The starting design was a 123-residue nanobody that had no reliably predicted way of sitting on its target, a bacterial HTH asnC-type domain-containing protein. All structures and effects on binding came from computed models of the interface, not from measurement.

Target sequence: MTLDRQDRIILEILQQDATLPVAEIAARANLSAPSCWRRIRQLREAGIIRRQVALLDAARVNLGVTVISSVTLRDKSVAGQKRFESFANERNEVQECLLLSGGRDYQLKVIVPTIKDYEHFLTSVLLDLPIVESAESNFVLREAKQTTALPLGLTSLGLQD

Starting nanobody: EVQLVESGGGVVQPGGSLRLSCAASGFTPIILNMYWYRQAAGIERELIASISEGGITTYVDSVKGRFTISRDNSENTMYLQMNSLRAEDTGLYYCTAKILYEGLYGFRAKSYWGQGTLVTVSS

Residues are numbered sequentially along each chain, not by an antibody scheme. Each substitution was made in, and compared with, the best design so far, called the working design.

## Design 1: G106S

Gly106, in the binder's CDR3, was replaced by serine; with the starting pose uncertain, it had no contacts to assign. The predicted interaction with the target benefited. Ser106 rested against Asn138 on a target strand. Serine is less flexible than glycine, so it may have steadied the loop as well as adding a contact. G106S was carried forward.

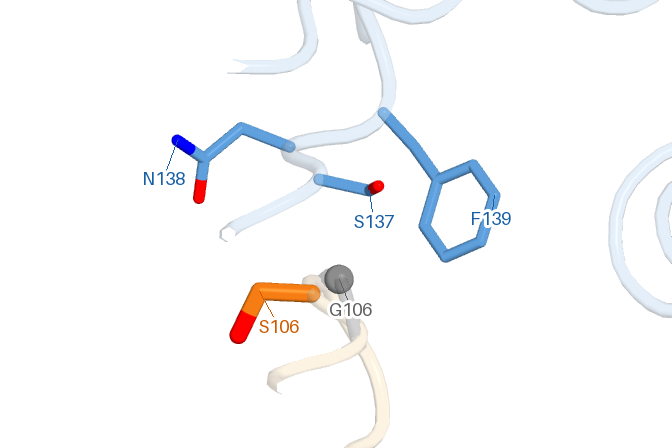
G106S, with the old residue in gray, the new one in orange and target residues Ser137, Asn138 and Phe139 in blue. Each close-up shows one of several predicted models, with close polar atoms joined by dashes; some don't hold up in repeat predictions, and the text doesn't count them.

## Design 2: Y105G

Y105G removed the side chain of CDR3 Tyr105, which lay against target Leu141 and shared a backbone hydrogen bond with target Phe139. The variant was predicted to be a far poorer binder than the working design and was set aside. It could no longer be placed on the target with confidence. Glycine can make the same backbone bond, but losing the ring and loosening the chain probably made that pairing hard to hold.

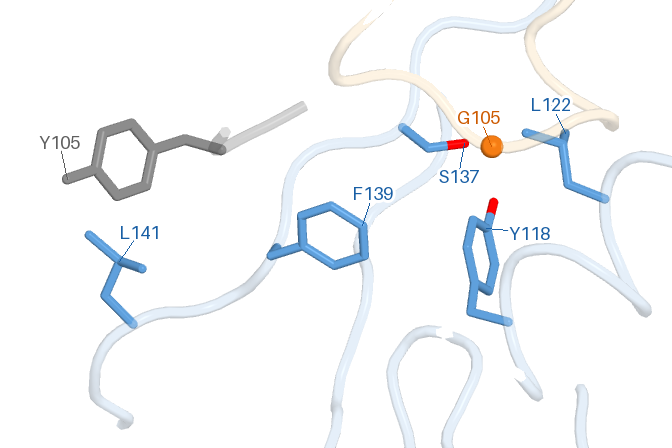
Y105G laid onto the earlier design's pose, with target Tyr118, Leu122, Ser137, Phe139 and Leu141.

## Design 3: K110D

K110D reversed the charge of CDR3 Lys110, which leaned on target Ser134. The modelled complex was likely tighter than with the working design. Asp110 only grazed target Glu133 and Ser134, but the binder's framework gained contacts: Tyr37 met target Arg74, and Trp113 hydrogen-bonded to target Glu133. The benefit may therefore have been indirect, with the shorter, acidic residue letting the framework settle closer. The working design became G106S/K110D.

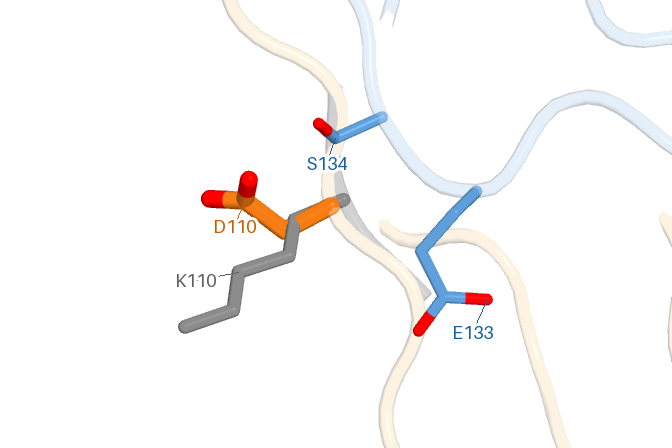
K110D beside target Glu133 and Ser134.

## Design 4: N33T

In CDR1, threonine replaced Asn33, which hydrogen-bonded to target Asp128. The computed verdict was detrimental, and Asn33 stayed. Thr33 hardly reached Asp128. Its hydroxyl sits nearer the backbone than the amide of asparagine does, probably too far from the carboxylate to keep the bond.

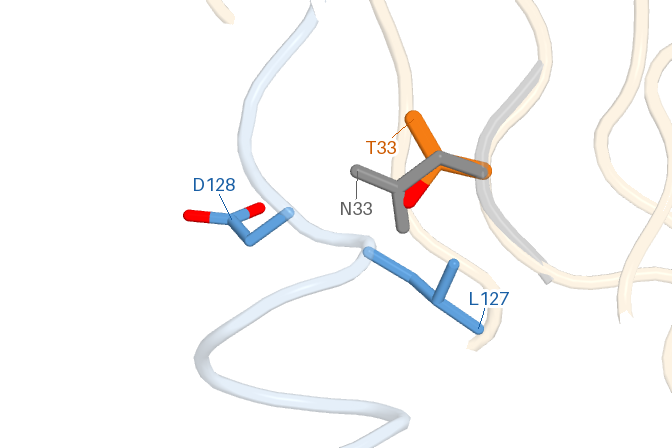
N33T with target Leu127 and Asp128.

## Design 5: S111N

S111N altered CDR3 Ser111, which hydrogen-bonded to target Arg74 and nestled against target Glu133, bonding to that residue's backbone through both its hydroxyl and its own backbone. The predicted interaction suffered greatly, and the substitution was dropped.

Asn111 kept the backbone pairing but lost Arg74, instead touching target Leu127 and bonding to the backbones of Leu127 and Val132. Binder Lys98 and Phe107 gained contacts, while Leu32, Asn33 and Tyr35 in CDR1 lost theirs with target Leu127, Asp128 and Pro130. The larger side chain seemed to have shifted the binder at a cost that the new bonds did not repay.

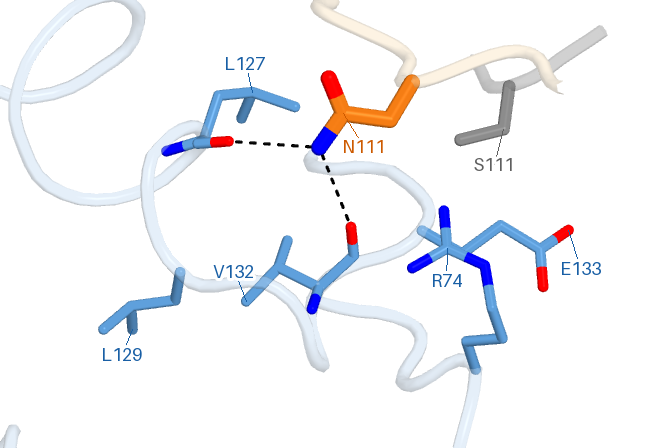
S111N among target Arg74, Leu127, Leu129, Val132 and Glu133.

## Design 6: Y105G

Y105G was made again, now with K110D present. Binder Tyr105 still contacted target Leu141 and paired with the backbone of target Phe139. The prediction was a far poorer binder, so the tyrosine remained. Once more no dependable pose emerged, suggesting that the added framework contacts could not make up for this part of CDR3.

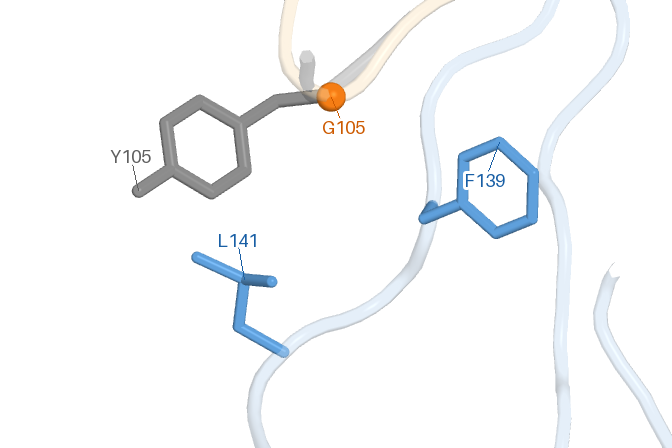
Y105G near target Phe139 and Leu141.

## Design 7: Y105W

Tryptophan next replaced the same Tyr105, alongside target Phe139 and Leu141. The modelled complex was likely about as tight as with the working design, which was retained. Trp105 preserved both the backbone bond and the packing. Taken with the glycine results, this suggested that the position needed a substantial side chain, but that a larger ring had nothing more to offer.

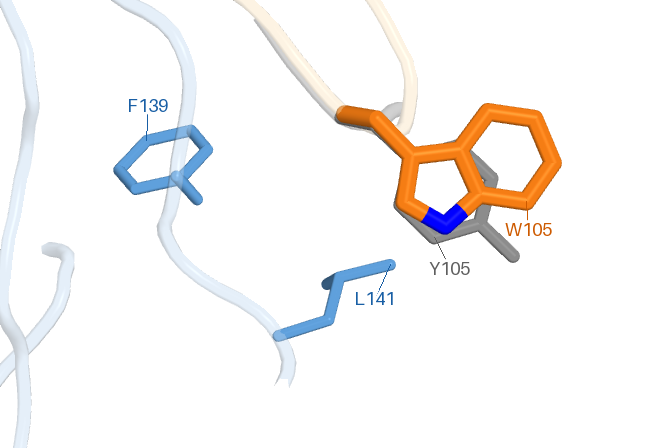
Y105W with target Phe139 and Leu141.

## Design 8: E102H

E102H replaced CDR3 Glu102, whose negative charge lay close to that of Glu119 on a target helix. The computed verdict was inconsequential, and the substitution was not kept. His102 hydrogen-bonded to Glu119, and binder Phe107 reached target Ile115, while binder Leu32 lost touch with target Leu127. Exchanging a like charge for a mostly neutral side chain was apparently not enough, or the gains and the loss offset each other.

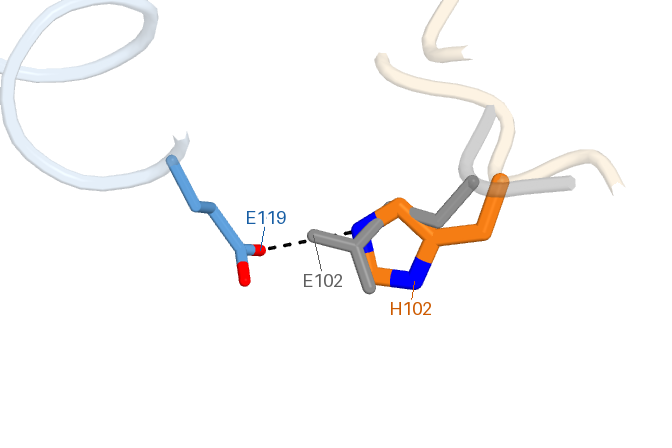
E102H opposite target Glu119.

## Design 9: S111A

S111A removed the hydroxyl with which binder Ser111 bonded to target Arg74 and the backbone of target Glu133. The predicted interaction suffered, so serine was retained. Ala111 still sat against Glu133 and kept the backbone pairing, but the side-chain bonds were gone. With no contacts changing elsewhere, the hydroxyl itself appeared to matter, beyond serine's small size.

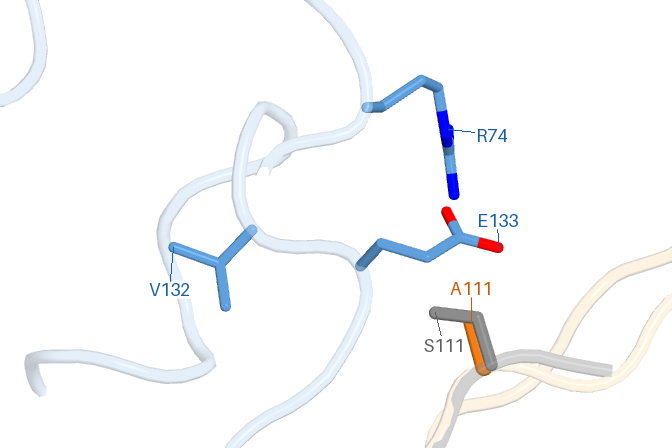
S111A with target Arg74, Val132 and Glu133.

## Design 10: S111R

Arginine was then placed at binder position 111, where serine engaged target Arg74 and Glu133. S111R was predicted to be a far poorer binder than the working design and was discarded.

Arg111 kept the Glu133 backbone pairing, bonded to Arg74 through its own backbone and reached the backbone of target Leu127. Binder Lys98 and Leu100 picked up contacts, but CDR1 lost the same ones as with asparagine. That two such different residues caused the same loss pointed to a shortage of room.

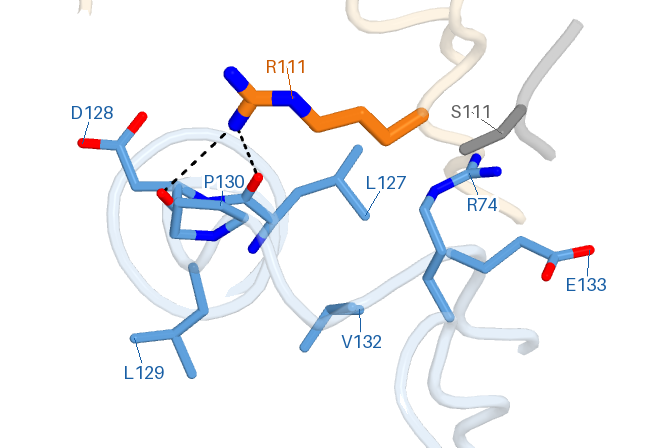
S111R among target Arg74, Leu127, Asp128, Leu129, Pro130, Val132 and Glu133.

## Design 11: E102K

E102K reversed the charge of binder Glu102, the acidic neighbour of target Glu119. The complex was predicted to be tighter than with the working design. Lys102 lay against Glu119 and formed a salt bridge with it, although binder Leu32 again left target Leu127. Since histidine had also removed the repulsion without a net gain, the full positive charge was probably what counted. The working design became E102K/G106S/K110D.

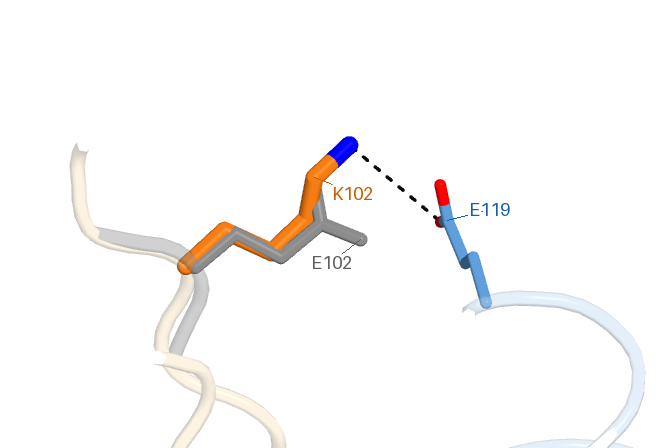
E102K opposite target Glu119.

## Design 12: F107H

Histidine replaced CDR3 Phe107, which was tucked against target Tyr118, Glu119, Leu122 and Phe139 and paired with the backbone of target Ser137. The computed verdict was detrimental, and Phe107 stayed. His107 hydrogen-bonded to Glu119 and kept the old contacts except Tyr118, while binder Leu32 regained target Leu127. A smaller, polar ring was probably a poorer match for this largely hydrophobic patch between helix and strand, even with an added bond.

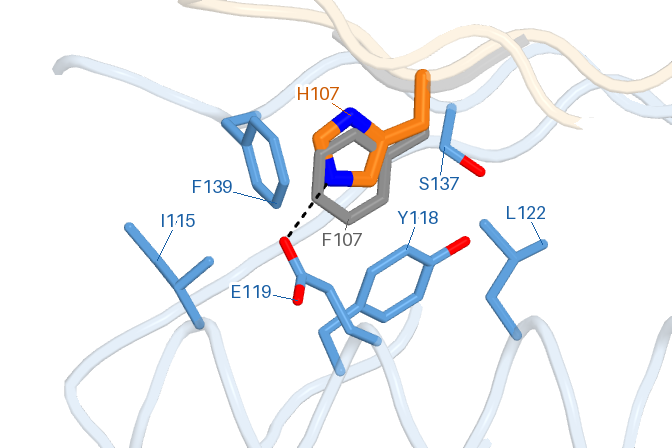
F107H with target Ile115, Tyr118, Glu119, Leu122, Ser137 and Phe139.

## Design 13: R108L

Leucine replaced CDR3 Arg108, which only brushed target Ala135 and Glu136. The predicted interaction was essentially unaffected, and the working design was left as it was. Leu108 made closer contact with Glu136, but a nonpolar side chain against a charged residue probably offered little.

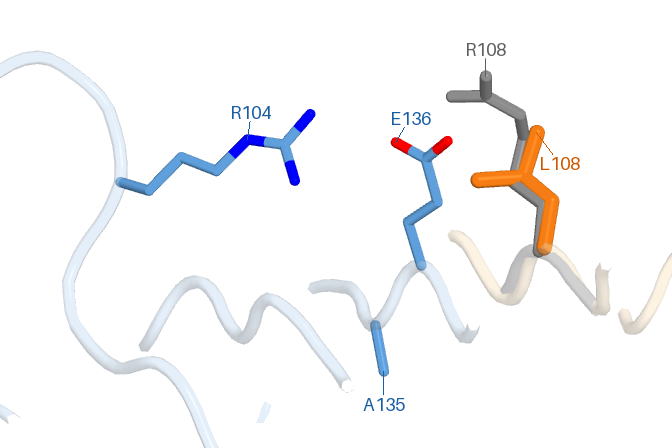
R108L near target Arg104, Ala135 and Glu136.

## Design 14: Y35K

Y35K changed CDR1 Tyr35, which rested on target Pro130. The prediction was a poorer binder than the working design, so Tyr35 was kept. Lys35 made only glancing contact with target Asp128. Binder Leu47 also lost Pro130, and binder Tyr37 and Lys98 lost their hydrogen bonds to target Arg74 and the Leu127 backbone, respectively. Aromatic rings fit well against proline, and this one may have held its neighbours in position too.

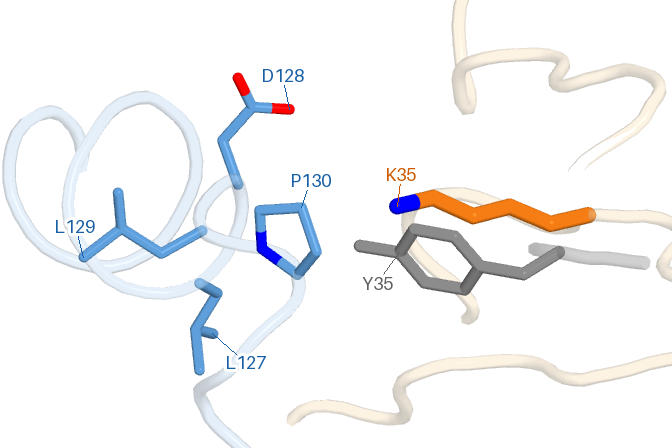
Y35K with target Leu127, Asp128, Leu129 and Pro130.

## Design 15: I30R

Arginine replaced CDR1 Ile30, which had no consistent contact with the target. The modelled complex was likely tighter than with the working design. Arg30 formed a salt bridge with target Glu119, and binder Leu32 returned to target Leu127. The long, positive side chain apparently reached a charge that isoleucine could not use. I30R was carried forward.

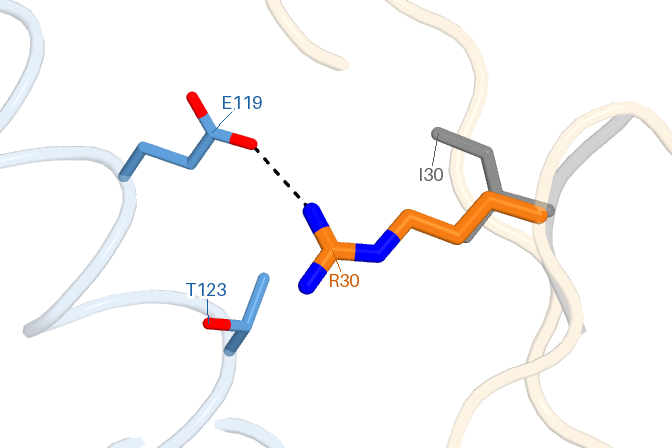
I30R with target Glu119 and Thr123.

## The final design

The best design overall was I30R/E102K/G106S/K110D. It was predicted to bind far better than the starting nanobody, and its interface was modelled with confidence.

Final sequence: EVQLVESGGGVVQPGGSLRLSCAASGFTPRILNMYWYRQAAGIERELIASISEGGITTYVDSVKGRFTISRDNSENTMYLQMNSLRAEDTGLYYCTAKILYKGLYSFRADSYWGQGTLVTVSS

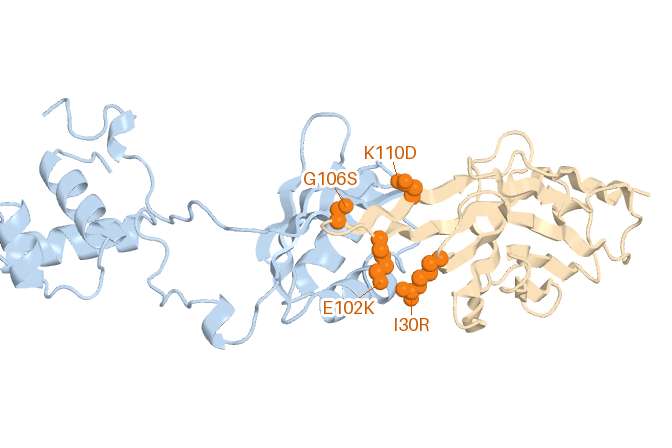
The whole final complex, with the target in pale blue, the binder in pale orange and the side chains that differ from the start as orange spheres.

## What this target wants from a binder

The predictions favored a CDR3 running along the target's strand, with binder residues 105, 107, 109 and 111 pairing backbone to backbone with target Phe139, Ser137, Ala135 and Glu133. Along this stretch they preferred tyrosine or tryptophan at 105, serine over glycine at 106, hydrophobic phenylalanine at 107, aspartate over lysine at 110 and a small, hydroxyl-bearing serine at 111. Position 108 accepted either arginine or leucine.

Beside the strand, they favored positive side chains at binder positions 30 and 102, facing target Glu119. The target loop from Leu127 to Pro130 was held by binder Leu32, Leu47 and Lys98, together with an amide at 33 and an aromatic ring at 35. Framework Tyr37 and Trp113 engaged target Arg74 and Glu133.

The substitutions to avoid, by these predictions, were glycine at 105, a larger side chain or loss of the hydroxyl at 111, histidine at 107, threonine at 33 and lysine at 35. New hydrogen bonds did not improve modelled binding when they came at the expense of existing packing.